Substitutions in a minibinder against FlgE

Target, flagellar biosynthesis protein FlgE from an Aeromonadales bacterium (possibly one domain of it): MAVSGTSSSGFQAFQSAQQRVAHAADRIAKNGTTENSSLNDLASAVVDLKQGELQAQAAAKVIETENKTIGSLLDIKA

Starting minibinder, 68 residues: MNMTLKELIKLIEEIWDDLMKIMAKMAKLSDDDDDEYAQFVKNFGKPMKTLKTITKKLKKAIKDDDDD

Modelled complex:
Amino acid sequence: MAVSGTSSSGFQAFQSAQQRVAHAADRIAKNGTTENSSLNDLASAVVDLKQGELQAQAAAKVIETENKTIGSLLDIKA
Amino acid sequence: MNMTLKELIKLIEEIWDDLMKIMAKMAKLSDDDDDEYAQFVKNFGKPMKTLKTITKKLKKAIKDDDDD
């Protein structure tokens, strides 16, 4: 069973970024509602969220560049 | 570290806005497509909702403390 669209560098990085964002969001929710949470723990979770966002932004840029390069340089226009 | 809860909430909101912009860009690339691009954009929906909910809760807690 073949999965189309697999193995793109940008696509894999975006998938990883989505997982990081989801994990960080869960940590923020837990640390925002837990009595024993420190502000330091919440800050750490927010840093994780920022890292996930930066990875998603970088991945989106790679995907956009791949899409532009392929569309511009192939004989498809003919 | 002197970062306040208010500053952390603001940072979360800024990241949330940036993620929305990234999602919109990805949705544009996957226009008319129901493949893996569309699914990845949809998978961001749940964490985005989680962040919005916790941000609202934290802002309410601060507001109650600083009311007046």

The site is a long, largely nonpolar helical surface. The binder's first helix runs from target L39 and V46 past E53 to E64, and its second returns along target F11, F14, Q18, V21 and I28. All structures and effects described here are computed predictions, untested by experiment. Each step modifies the template, the best design so far.

Step 1 changes N to G at position 43, and predicted affinity is about the same. The binder gives up a backbone hydrogen bond and most of its contact with target Q18, apparently at little net cost. The template stays.

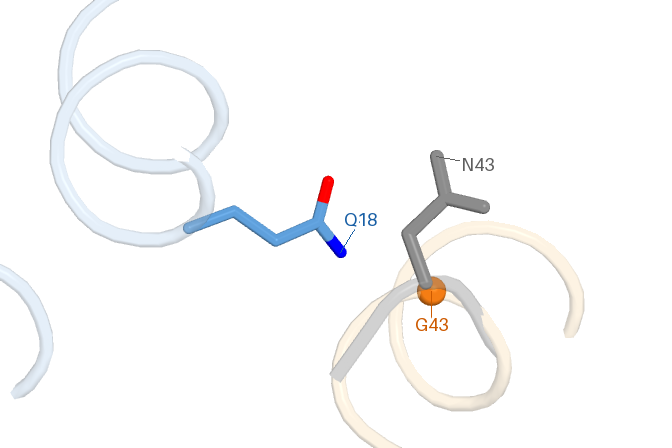
N to G at position 43 beside target Q18, with the old side chain gray, the new residue orange and the target blue. Each close-up shows one of several predicted models, with close polar atoms joined by dashes; the text counts only contacts that most of the models share.

Step 2, I to Q at position 54, leaves predicted affinity similar and is not kept. Glutamine still lies against target I28 and A29, trading contact with G32 for a hydrogen bond to the I28 backbone. Binder L58 and A61 also reach target T33, without evident benefit.

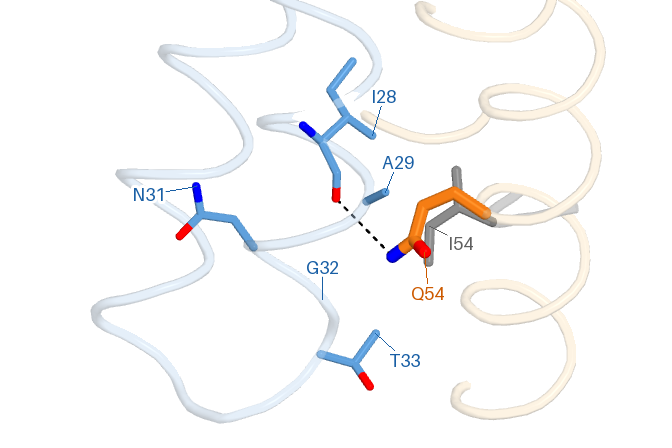
I to Q at position 54, with target I28, A29, G32 and T33.

Step 3 substitutes T to V at position 50, with no appreciable change in predicted affinity. These similarly shaped side chains both rest on target A25, suggesting that the hydroxyl matters little. Threonine remains.

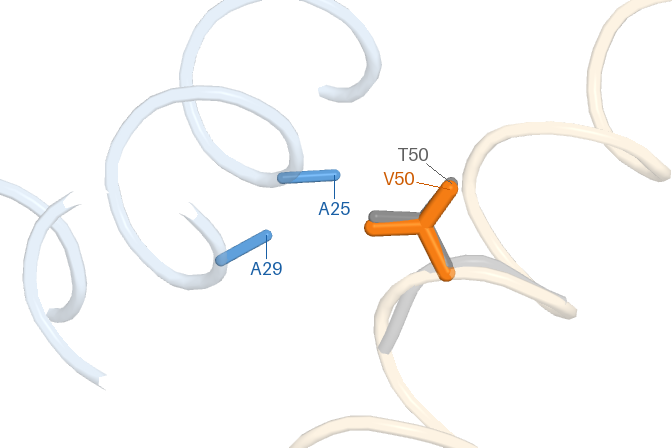
T to V at position 50, with target A25 and A29.

In step 4, L to I at position 29, predicted affinity holds level. Leucine only grazes target I63, E64 and N67, whereas isoleucine settles against the first two. The closer fit brings no clear advantage and is not adopted.

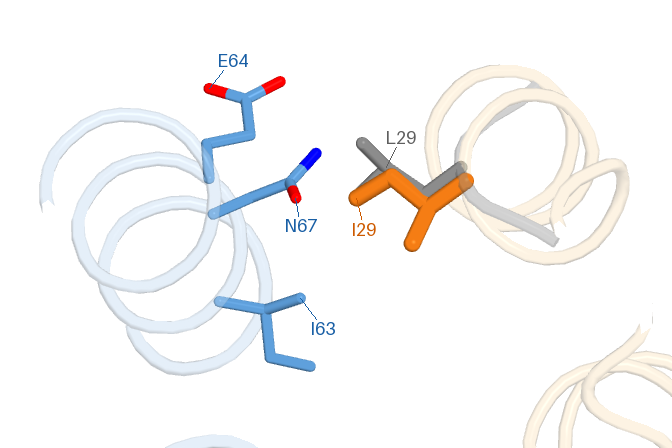
L to I at position 29, with target I63, E64 and N67.

Step 5 combines M to S at position 1, K to Y at position 25 and F to Y at position 40. Predicted affinity is higher, and all three enter the template. Position 1, in a loop, makes no lasting target contact either way, and position 40 keeps target F11, F14 and Q15. Position 25 exchanges a salt bridge with target E64 for packing against A60 and E64. A broad ring covering the small alanine is a plausible source of the gain, but no variant isolates it.

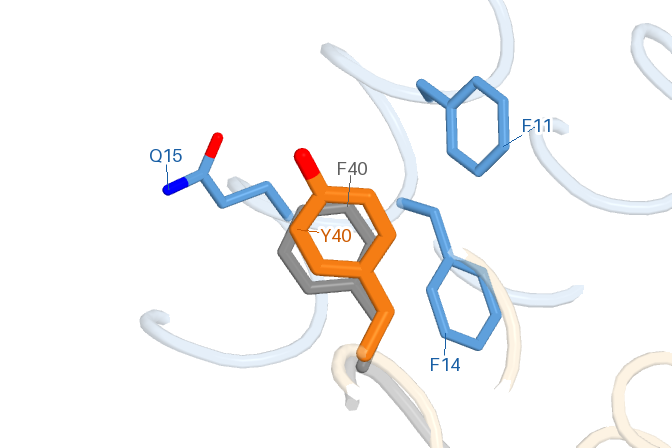
F to Y at position 40, with target F11, F14 and Q15.

Step 6 makes I to K at position 12, and predicted affinity is much lower. Isoleucine sits against target V46, while lysine scarcely reaches V46 or L49. The likely cost is lost hydrophobic packing together with a charge in nonpolar surroundings. Isoleucine is retained.

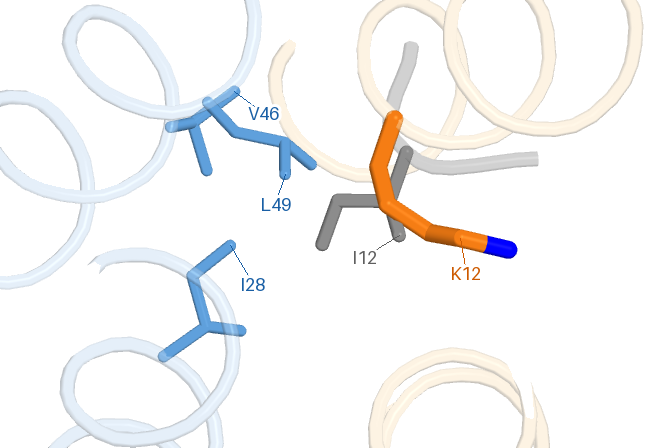
I to K at position 12, with target I28, V46 and L49.

Step 7, I to L at position 22, gives comparable predicted affinity and is set aside. Both isomers meet target F14, A56 and Q57. Binder L19 loses target V21 and binder Y25 loses target A60, with no apparent penalty.

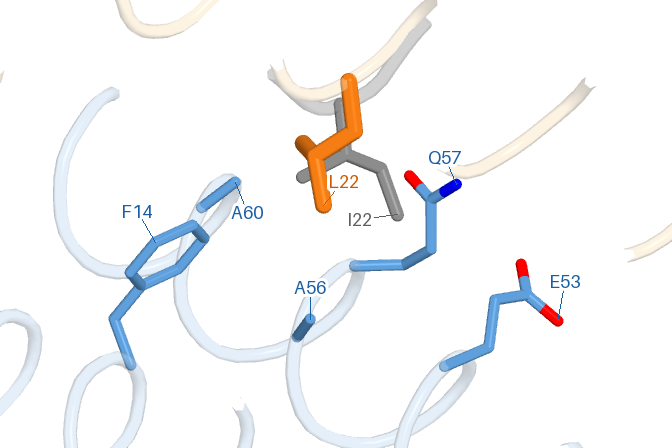
I to L at position 22, with target F14, A56 and Q57.

With E to I at position 36 in step 8, predicted affinity hardly moves. Isoleucine leans on target F11, which glutamate only brushes in this template, so extra nonpolar contact here seems to add little. Glutamate stays.

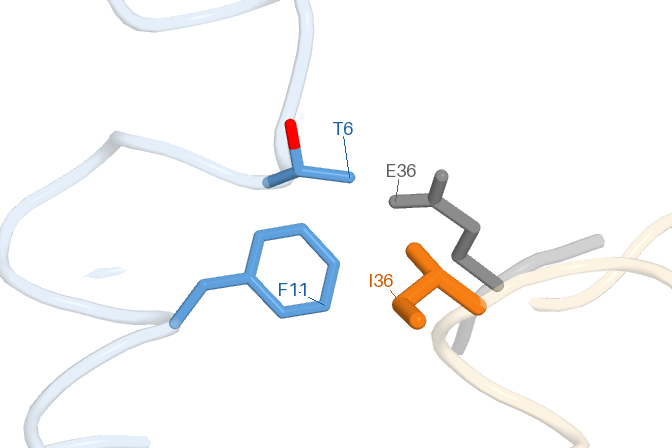
E to I at position 36, with target T6 and F11.

Step 9 applies N to G at position 43 to the current template. Predicted affinity is higher, and glycine is carried forward. Position 43 again surrenders its hydrogen bond and most contact with target Q18, but binder Y40 now makes a backbone hydrogen bond to that glutamine. Removing the side chain may let Q18 reach this new partner. Since the same substitution is neutral in step 1, its benefit appears to depend on one or more of the step 5 changes.

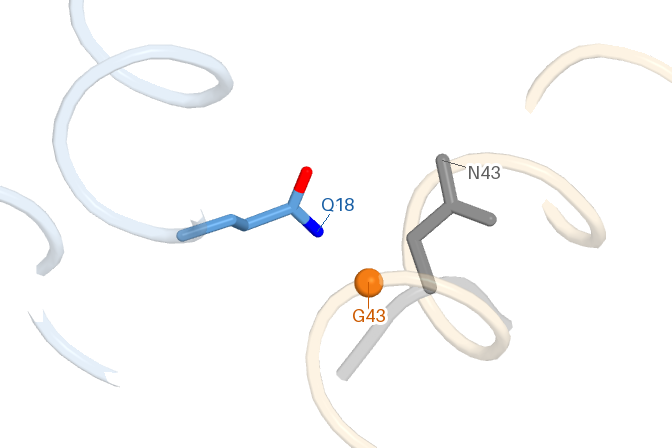
N to G at position 43, with target Q18.

Step 10 joins I to M at position 12, I to Y at position 22 and T to V at position 50. The result is lower predicted affinity, and none is kept. Methionine holds target V46 but loses I28, tyrosine swaps target Q57 for A60, and valine shifts from target A25 to I28 and A29. Binder D18 gains a salt bridge with target K50, while binder L8, L19 and L51 lose some packing. Valine alone is neutral on the earlier template, which casts suspicion on the other two without separating them.

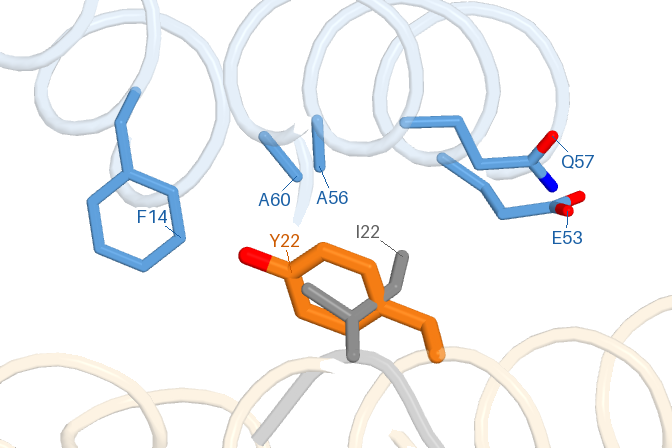
I to Y at position 22, with target F14, A56, Q57 and A60.

Step 11 changes P to F at position 47, leaving predicted affinity far lower. Phenylalanine keeps target V21 and A22 and adds Q18. On the other helix, however, binder Y25 and M26 leave target A60, and the template's hydrogen bond from Y25 to target E64 breaks. The bulky ring may alter how the whole binder seats. Proline remains.

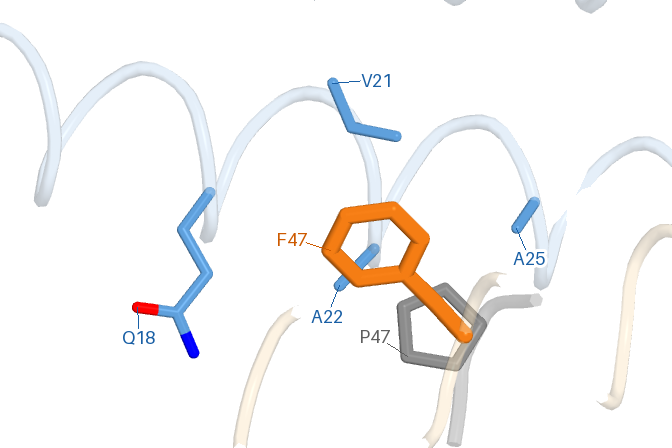
P to F at position 47, with target Q18, V21 and A22.

Step 12 introduces I to Y at position 12, P to A at position 47 and L to V at position 51. Predicted affinity is much lower, so the template stands. Tyrosine meets target L49 instead of I28 and V46, alanine loses target A22, and valine loses target I28 and L49. The hydrogen bond from binder Y25 also disappears. Enlarging one side chain while shrinking two probably spoils the nonpolar fit, though the blame cannot be divided.

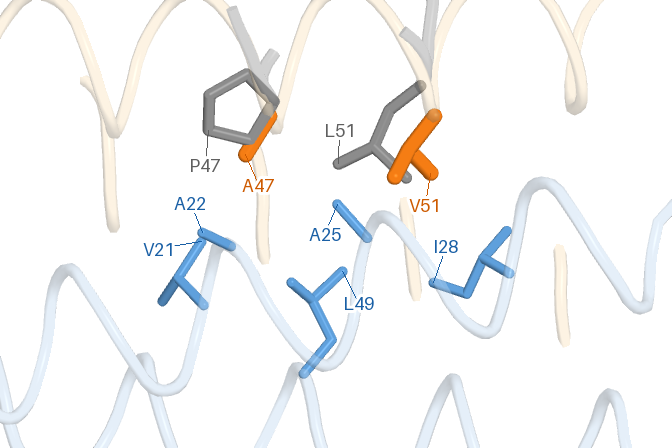
L to V at position 51 and P to A at position 47, with target V21, A22, A25, I28 and L49.

In step 13, L to F at position 5, Y to R at position 25 and I to K at position 54 together give lower predicted affinity and are dropped. Phenylalanine adds target L42, and lysine adds a hydrogen bond to the backbone of target A29. Arginine forms a salt bridge with target E64 in place of tyrosine's packing and hydrogen bond, and binder L8 loses target L39. As in step 5, the result fits a preference for a ring at position 25 without proving it.

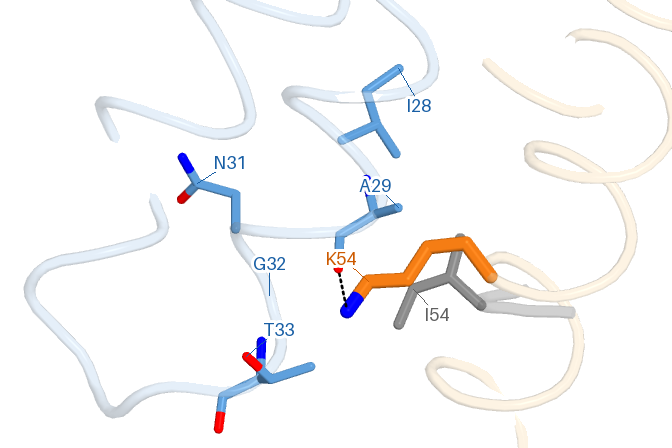
I to K at position 54, with target I28, A29 and G32.

Step 14 comprises L to M at position 8, E to V at position 36 and L to M at position 51. Predicted affinity is essentially unchanged, and the template stays. Binder M8 preserves leucine's contacts with target L39, L42, A43 and V46, while binder V36 has no stable partner. Binder M51 keeps target L49 but loses A25 and I28. Flexible, nonpolar methionine seems an adequate stand-in for both leucines.

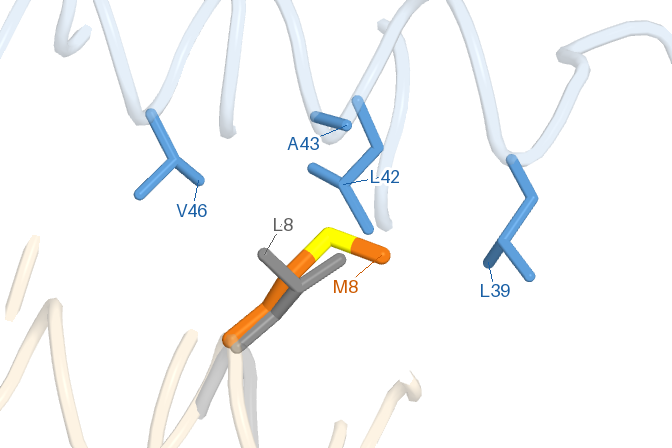
L to M at position 8, with target L39, L42, A43 and V46.

After Y to W at position 40 in step 15, predicted affinity is lower. Tryptophan keeps target F11 and adds F14 and I63, but the backbone hydrogen bond to target Q18 is lost. Binder Y25 also loses its target A60 contact and E64 hydrogen bond, and binder L29 leaves target E64. The larger ring may displace the neighbouring helix. Tyrosine is retained.

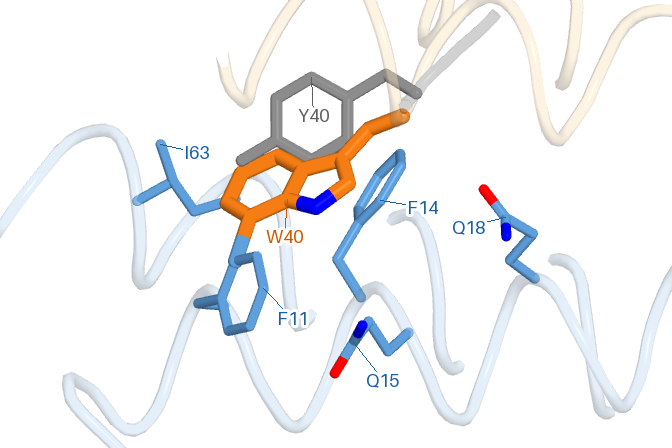
Y to W at position 40, with target F11, F14, Q18 and I63.

Step 16 combines L to W at position 5, I to D at position 15 and I to Q at position 54. This variant has lower predicted affinity and is not adopted. Tryptophan adds target S37 and L42, and glutamine keeps isoleucine's partners. Aspartate still touches target L49 and K50 but brings a negative charge close to E53, and binder Y40 loses its bond to target Q18. Repulsion is a reasonable explanation, although aspartate is not tested alone.

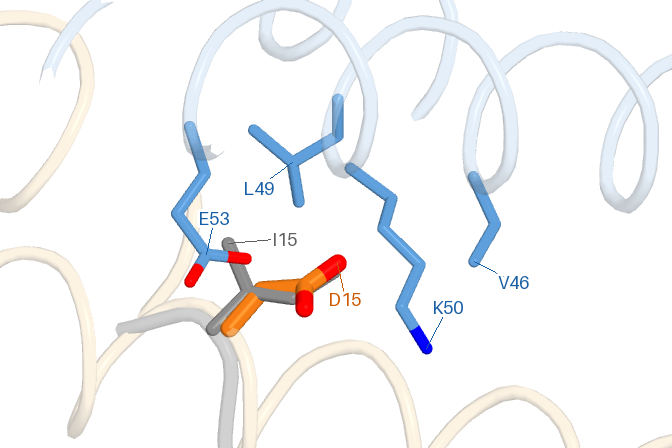
I to D at position 15, with target L49, K50 and E53.

The best design is the template from step 9, with far higher predicted affinity than the start and a confidently modelled interface. It carries M to S at position 1, K to Y at position 25, F to Y at position 40 and N to G at position 43.

Final sequence: SNMTLKELIKLIEEIWDDLMKIMAYMAKLSDDDDDEYAQYVKGFGKPMKTLKTITKKLKKAIKDDDDD

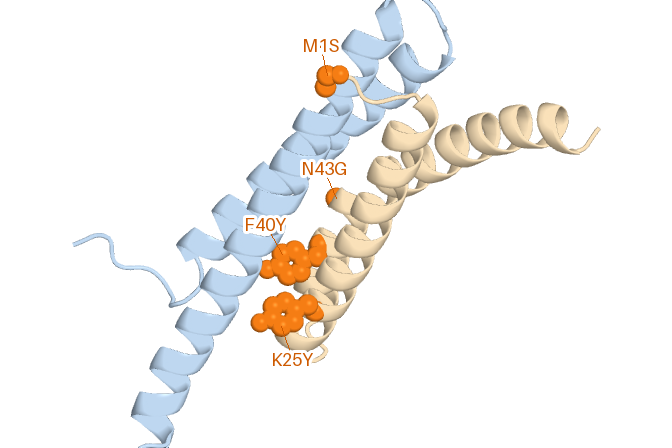
The final complex, with the target pale blue, the binder pale orange and the side chains that differ from the start as orange spheres.

Against this target, the predictions favor a continuous nonpolar face across both binder helices. On the first, medium aliphatic side chains at positions 5, 8, 11, 12 and 15 cover the target from L39 to E53, and those at 19, 22 and 26 meet target V21, F14 and A60. On the second, F44, P47, L51 and I54 follow the target from F14 to G32. The favored combination adds tyrosine at 25 over target A60 and E64, and tyrosine at 40 with glycine at 43 beside target Q18. Binder positions 29, 36, 50 and 54 tolerate the single substitutions tried, without gain.

The predictions disfavor lysine at position 12 and oversized rings at 40 and 47, where added local contact comes with losses around target A60 and E64. With less certainty, because the evidence comes from combined substitutions, they also argue against tyrosine at 12 or 22, a positive charge at 25 and an acid at 15, next to target E53.